# Designing a minibinder against CynR

The target was the HTH-type transcriptional regulator CynR from Streptomycetaceae.

Target sequence: MSLRQMEYFVTVVAAGSFTRAAEQLHVTQPALSHQIKALERYVGGPLLERLPRGVRLTPMGRAFLPHAEVAVGSAAQAERAARAAAGAVGGELHVAAVHSVAAGLLPPVFARWRRERPGVELVLHEYARDEDLDDSMERGVADIAVGHGGGGAAAAVHIGDEEVVVVVPPGDPLAAAAPIELGALAGRDWIRCAMEPVVQGRPFIDLACERAGFAPRTAVRTEHTTTAVAMAAAGAGVAVVPSYAVPPGTPAVPLAPPWRRPLYAWSRTTFAGPAAALVTLLTG

Starting binder: MTEEELMELLAEKRNLRRRLRELREKIIEDGGSDPEVLREFFEVMERYKKVKDKINYYRFFDQR

This is the structural model for those sequences.
């Protein structure tokens, strides 16, 4: 069993097609198929099932895939780490972040990075959910993550906090009364997002409003936080959202007491080379 | 809750999520036929939910 065979397997799964994977790998489809069959003989059974229009994982393939992904990802990280230790200029730095951080925190940091280190390409991997970001880091997808996780990581640094803020309709008197208590939103029409955190099987916003003595009236439900922000800014209601999800120039009202989520940068290994340099920009 | 306590809960959440994935793979492989694997899966799932709740509760309700 070789790392190359695992890379071929992971690529076929990601592409959903032997033909597309072969193109991406710059090999012939028969050569790719031969290597997959060799891998399957080594592990003792089929990992993939060919379908009329694609491929499917077998039960063995589902069990094998996450370990193959870690192996391939770890090898890529090892190569980047070795090149960084040797003082190589250029290459790639892979960064994983949740959407709000990617949209609101990282752009000025990446702009500064590009001015200071133009020879290193930044590759950003974005995730909607904290759990998906954590899973990607376990698989070695990125060199460094920025988000709300990092517990048990080999290296982690607190880089600041993300506040929860309120986007209000244009001209709303609450903007002049900032910061506001949650109870000031009683009686307002709310724009709710499907990705709100849950506590004890209930959205935390419902629990927080209940503790403040009211139930929020939902006027709009959205799937994405950016949509909720846009609808509030257009006057459709109020939206309680992470601060980094609010574009510059959109008025947002802080809460009293503030709701804060700590932000971390972390790595599965150590902060070395370009990753350490990015941590310096994130903390500085 | 302290930053250290939060980081410990985050580490536990990650470990529990990994264990759930391992157990799910075993359940898929054996067609759900091992009662000990099923029992552990539901026990770990319940602990995972409690740890997630603690993290979210402290982040949104119990900050000072």
């Amino acid at each position: 069993m070789s790392l190359r065979q695992m890379e071929y397997f992971v690529t076929v799964v990601a592409a959903g097609s032997f033909t597309r994977a072969a193109e991406q790998l710059h090999v012939t489809q028969p050569a790719l198929s031969h290597q997959i069959k060799a891998l399957e003989r080594y592990v003792g059974g089929p990992l993939l099932e060919r379908l009329p229009r694609g491929v499917r994982l077998t039960p063995m393939g589902r069990a094998f895939l996450p370990h193959a992904e870690v192996a391939v990802g770890s090898a890529a990280q090892a190569e980047r780490a070795a090149r960084a230790a040797a003082g190589a200029v250029g290459g790639e730095l892979h960064v994983a972040a949740v959407h709000s951080v990617a949209a609101g925190l990282l752009p000025p940091v990446f702009a500064r990075w590009r001015r200071e280190r133009p020879g290193v390409e930044l590759v950003l991997h974005e995730y909607a959910r904290d759990e998906d970001l954590d899973d990607s880091m376990e698989r070695g997808v990125a060199d460094i993550a920025v988000g709300h996780g990092g517990g048990g990581a080999a290296a982690a640094v607190h880089i600041g906090d993300e506040e929860v803020v309120v986007v209000v309709p244009p001209g709303d008197p609450l903007a002049a009364a900032a910061p506001i208590e949650l109870g000031a939103l009683a009686g307002r029409d709310w724009i709710r997002c499907a990705m709100e955190p849950v506590v004890q099987g209930r959205p935390f916003i419902d629990l927080a409003c209940e503790r403040a003595g009211f139930a929020p009236r939902t006027a709009v439900r959205t799937e994405h936080t950016t949509t909720a922000v846009a609808m509030a800014a257009a006057g459709a209601g109020v939206a309680v959202v992470p601060s980094y999800a609010v574009p510059p120039g959109t008025p947002a009202v802080p809460l009293a007491p503030p709701w804060r989520r700590p932000l971390y940068a972390w790595s599965r290994t150590t902060f070395a080379g370009p990753a350490a340099a990015l941590v310096t920009l994130l903390t500085g | 809750m302290t930053e250290e306590e939060l980081m410990e809960l985050l580490a536990e959440k990650r470990n529990l999520r990994r264990r759930l994935r391992e157990l799910r793979e075993k359940i898929i492989e054996d067609g759900g036929s091992d009662p000990e694997v099923l029992r552990e899966f539901f026990e770990v799932m319940e602990r995972y939910k409690k740890v997630k709740d603690k993290i979210n509760y402290y982040r949104f309700f119990d900050q000072r």

However plausible they seem, all structures and binding effects here were computed, not measured.

## The first helix and the C-terminal loop

The first candidate carried R17Y/Q63N. Binder Arg17, on the first helix, formed a salt bridge with target Asp135 and lay against Glu131, near the like-charged Arg129. Binder Gln63, in the C-terminal loop, touched target Trp259 and Arg260 and hydrogen-bonded to the latter's backbone. With both replaced, predicted affinity fell sharply. No reliable bound structure emerged, so neither replacement could be singled out.

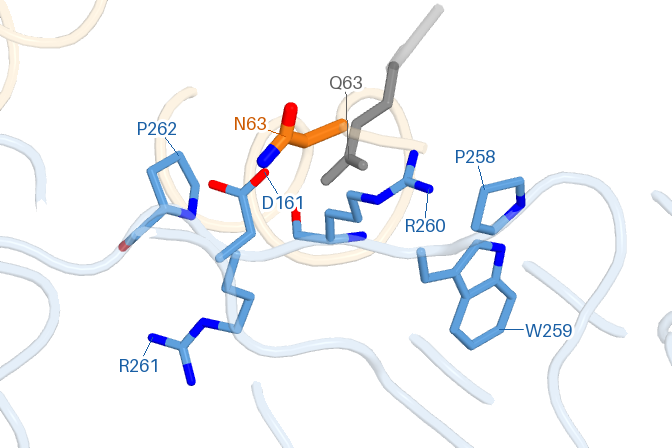
Q63N overlaid on the earlier pose near target Trp259 and Arg260, with the old side chain gray, the new one orange and target residues blue. Throughout, dashed lines are the polar contacts of just the one model drawn; the discussion ignores those that don't recur across predictions.

Next came A11T/R21F, both on the first helix. Binder Ala11 rested on target Gly151, and binder Arg21 paired with target Asp135. Versus the current lead, still the starting design, this variant was predicted to be the weaker binder. Its placement was uncertain, but threonine may have crowded the glycine loop, and phenylalanine could not supply a salt bridge.

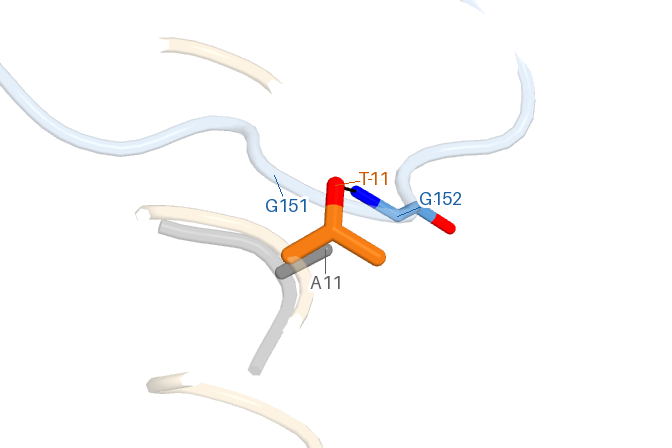
A11T beside target Gly151 and Gly152.

## Nonpolar contacts and the second helix

L10K/F60W altered both helices. Binder Leu10 touched target Gly149, while binder Phe60 nestled among target Val164, Pro197, Phe204, Trp259 and Arg261. When these replacements were introduced, modelled binding weakened greatly, and no dependable pose remained. Tryptophan may have overfilled the largely hydrophobic pocket, or lysine may have brought an unwelcome charge to the loop.

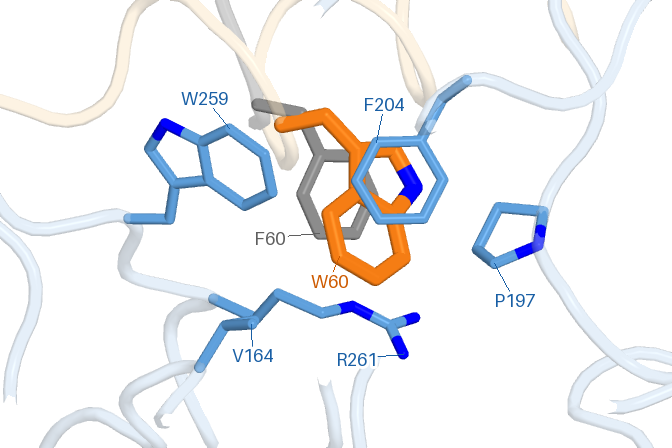
F60W overlaid on the earlier pose among target Val164, Pro197, Phe204, Trp259 and Arg261.

D53S/Y57K lay within the second helix. Binder Asp53 contacted target Val199 and Gln200, hydrogen-bonding to the Gln200 backbone, and binder Tyr57 leaned on and hydrogen-bonded to target Arg211. Where these replacements were made, computed affinity dropped steeply. The new contacts could not be resolved, though serine might have fallen short of Gln200 and lysine might have repelled Arg211.

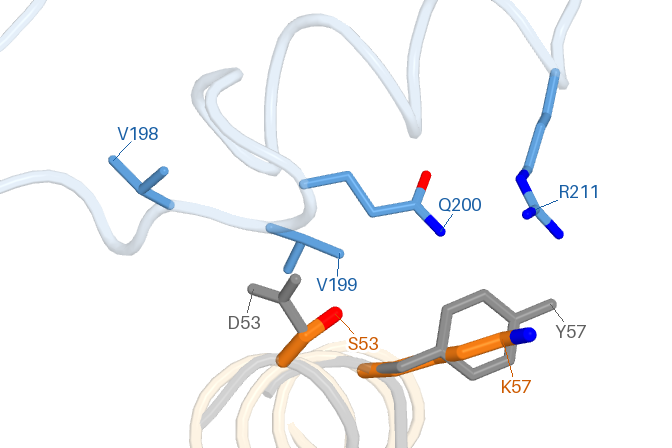
D53S/Y57K overlaid on the earlier pose near target Val199, Gln200 and Arg211.

## The first helix and its partner positions

R17N/E25N returned to binder Arg17, the partner of target Asp135, and added binder Glu25, which only grazed target Arg62, Ala63 and Pro66. Computationally, this candidate bound far less favorably than the current lead. It had no trustworthy pose. Asparagine perhaps offered neither the charge nor the surface to engage the acidic patch, although E25N could also have contributed.

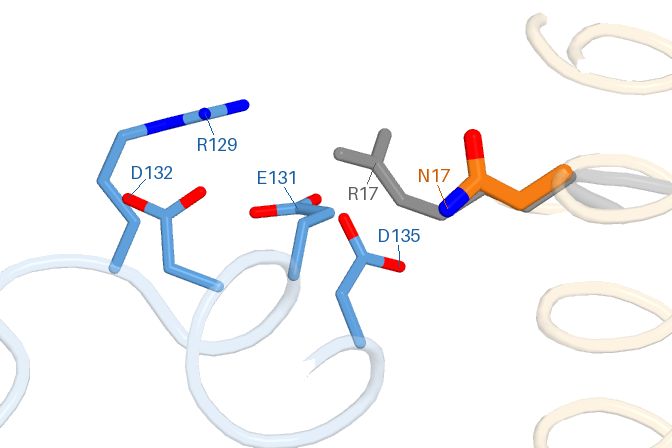
R17N overlaid on the earlier pose near target Arg129, Glu131, Asp132 and Asp135.

R18Q/Y57K replaced binder Arg18, which formed a salt bridge with target Glu138, and binder Tyr57, the neighbor of target Arg211. The variant looked like a much worse binder in the prediction, which could not place it reliably. Both Y57K candidates had fared badly, consistent with charge repulsion, but neutralizing Arg18 offered another explanation.

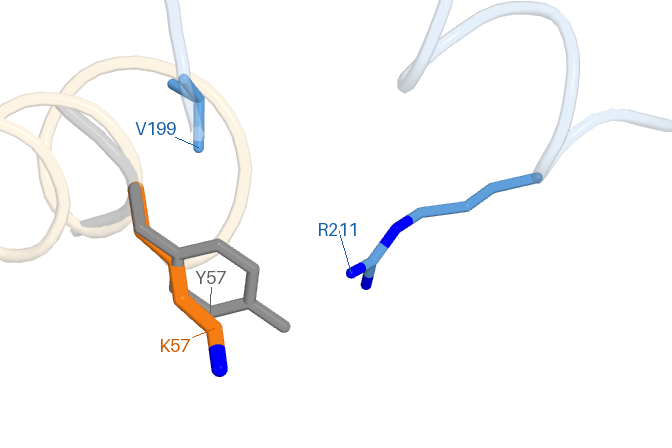
Y57K overlaid on the earlier pose beside target Val199 and Arg211.

In D30T/Q63N, binder Asp30 had no lasting target contact, whereas binder Gln63 held the backbone of target Arg260. With this pair, expected affinity fell a long way, again without a settled pose. Shortening Gln63 may have been costly in this particular sequence, but an indirect effect of threonine on the first helix remained possible.

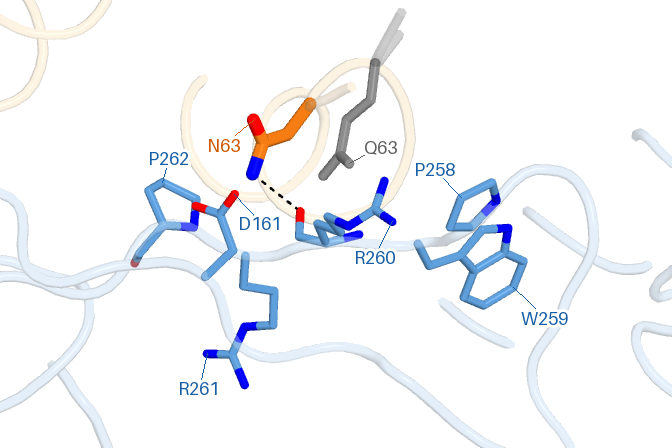
Q63N near target Trp259, Arg260 and Arg261.

R14K/R17K exchanged two binder arginines. Arg14 paired with target Glu138 and hydrogen-bonded to the Gly152 backbone, while Arg17 paired with target Asp135. Versus the current lead, this was predicted to be a far weaker binder, and its binding mode was unresolved. Since charge was preserved, the loss perhaps reflected arginine's flat, hydrogen-bonding end group, which lysine lacks.

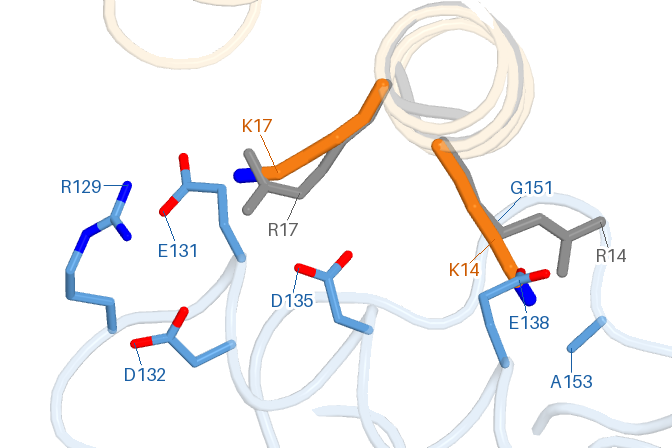
R14K/R17K overlaid on the earlier pose near target Glu131, Asp135, Glu138 and Gly151.

L6M/L10V changed binder Leu6, which touched target Pro262, and binder Leu10, which touched target Gly149. Introducing them weakened predicted binding severely and left no credible pose. Both new residues were hydrophobic, so shape may have mattered: valine is shorter than leucine and less suited to a helix, and methionine is more flexible.

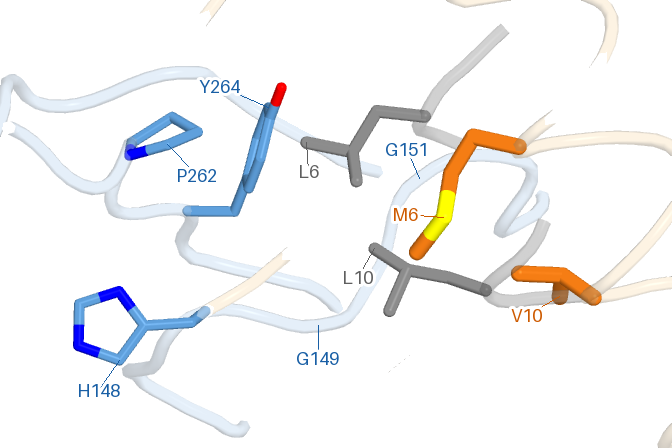
L6M/L10V near target Gly149, Pro262 and Tyr264.

## The end of the second helix

E25D/R59W combined the peripheral binder Glu25, near target Arg62, with binder Arg59 on the second helix. Arg59 touched target His148 and hydrogen-bonded to its backbone, but also pressed against the like-charged Arg261. Where these replacements were made, modelled affinity climbed substantially, and the candidate became the current lead.

Trp59 lay against target His148, Arg261 and Pro262, while Asp25 merely brushed Arg62. Elsewhere, binder Glu3 stopped packing against target His158 and Tyr264, and binder Lys13 loosened from Glu131. Trading repulsion for an aromatic ring, which can lie favorably against arginine and proline, plausibly outweighed those losses, although R59W was not tested alone.

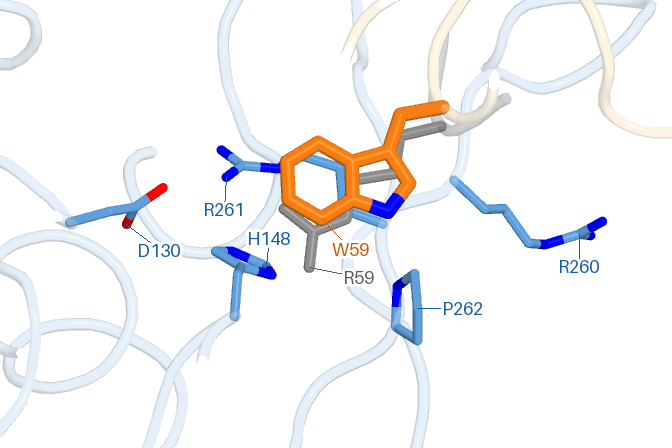
R59W beside target His148, Arg261 and Pro262.

W59Y/Q63N revisited binder Trp59, on target His148, Arg261 and Pro262, and binder Gln63, which now touched target Arg260 and bonded to its backbone. Computationally, this candidate bound more favorably than the current lead and succeeded it, retaining Asp25.

Tyr59 kept Arg261 and Pro262 but released His148, and Asn63 kept the backbone bond with less packing. These sparser contacts did not explain the gain. Still, Q63N had appeared in two poor candidates, so its effect presumably depended on the accompanying residues.

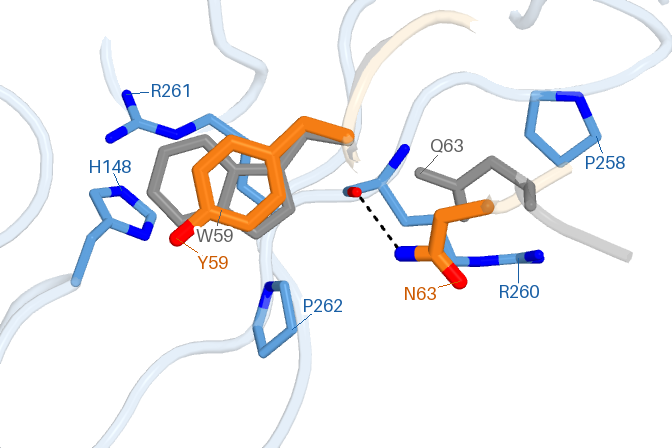
W59Y/Q63N near target His148, Arg260, Arg261 and Pro262.

## The glycine loop, the tail and the acidic patch

M7I/Y48K replaced binder Met7, which spanned target Gly150, Gly151 and Tyr264, and binder Tyr48, which skimmed target Glu131. The variant looked like a far worse binder than the current lead in the model.

Lys48 gained a salt bridge with Glu131, but Ile7 reached only Gly151. Binder Leu6 and Leu10 picked up contacts, while Glu3 lost a hydrogen bond to target Tyr264, Ala11 left Gly151 and Arg14 no longer packed against Glu138. Branched isoleucine may have unseated the first helix, and the added salt bridge did not rescue the candidate.

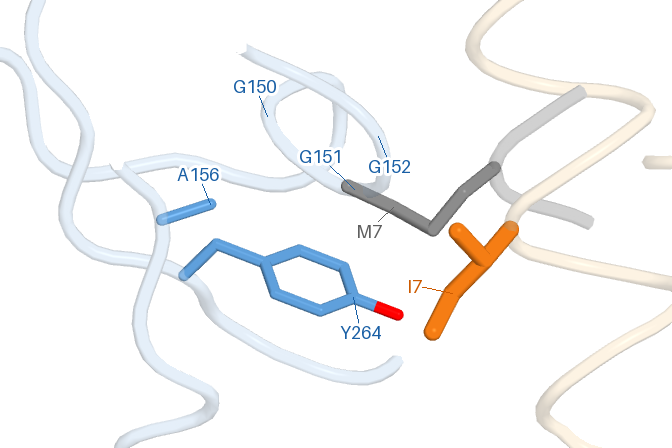
M7I beside target Gly150, Gly151 and Tyr264.

E29I/R64W changed binder Glu29, which lightly touched target Pro59, and the binder's terminal Arg64, which contacted target Pro257 and Trp259 and hydrogen-bonded to the Pro257 backbone. With these replacements, predicted affinity fell.

Ile29 only grazed target Pro59 and Ala63, and Trp64 retained only Trp259. Binder Leu6 gained target Pro262, while Met7 lost Gly150. Giving up the hold on Pro257 may have cost more than the added hydrophobic surface returned.

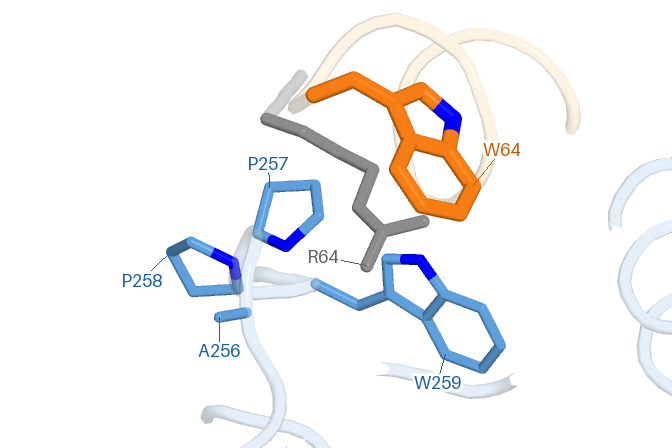
R64W near target Pro257, Pro258 and Trp259.

K13R/R17Y involved binder Lys13, by then only just reaching target Glu131 and Asp134, and binder Arg17, still paired with Asp135 near Arg129. Versus the current lead, this variant was predicted to be the stronger binder, and it took over.

Arg13 formed salt bridges with target Asp130 and Asp134, lay against Glu131 and hydrogen-bonded to the His148 backbone. Tyr17 gave up Asp135 but kept Glu131 and hydrogen-bonded to Asp132. Binder Leu6, Arg14 and Arg18 gained packing, although Arg21 lost a salt bridge to target Glu138. Arg13 may have supplied an acidic-patch anchor missing from the earlier R17Y candidate, letting tyrosine relieve repulsion from Arg129. That candidate also differed at other positions, so this remained an inference.

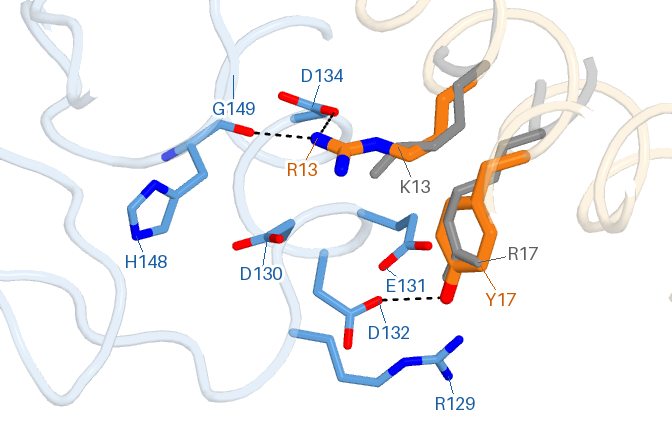
K13R/R17Y near target Arg129, Asp130, Glu131, Asp132, Asp134 and His148.

## What the predictions favor against CynR

That candidate was the best overall. Carrying K13R/R17Y/E25D/R59Y/Q63N, it had a confidently modelled interface and was predicted to bind far better than the starting design.

Final binder: MTEEELMELLAERRNLYRRLRELRDKIIEDGGSDPEVLREFFEVMERYKKVKDKINYYYFFDNR

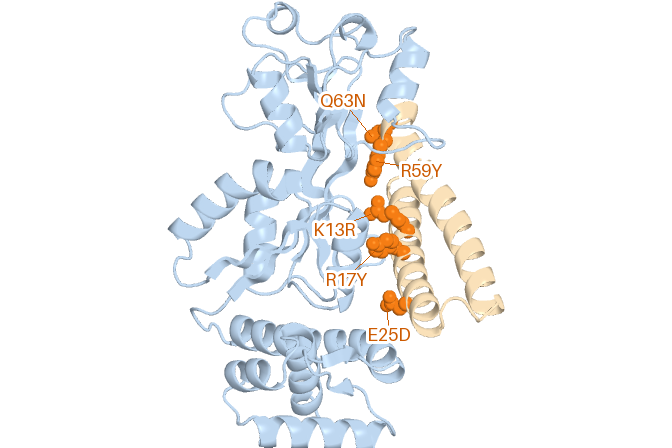
The final complex, with the target pale blue, the binder pale orange and side chains that differ from the start as orange spheres.

The predictions favored binder arginines at 13, 14, 18 and 21 facing the target's acidic stretch from Asp130 to Glu138, with tyrosine at 17 in that setting. Against the glycine loop, Pro262 and Tyr264, they favored keeping binder Leu6, Met7, Leu10 and the small Ala11.

On the second helix, they favored aromatic residues: Tyr57 on target Val199, Tyr59 on Arg261 and Pro262, Phe60 in the pocket by Phe204 and Trp259, and Phe61 against Leu207, Ala208 and Arg211. Binder Asp53, Asn56 and Asn63 provided polar groups for the target's backbone, and Arg64 rested on Pro257.

The modelled outcomes argued against positive charge beside target Arg211 or Arg261, β-branched residues facing the glycine loop, and tryptophan at binder position 60 or 64. Because every replacement was tested in a pair, these preferences were tentative and could shift with the surrounding sequence.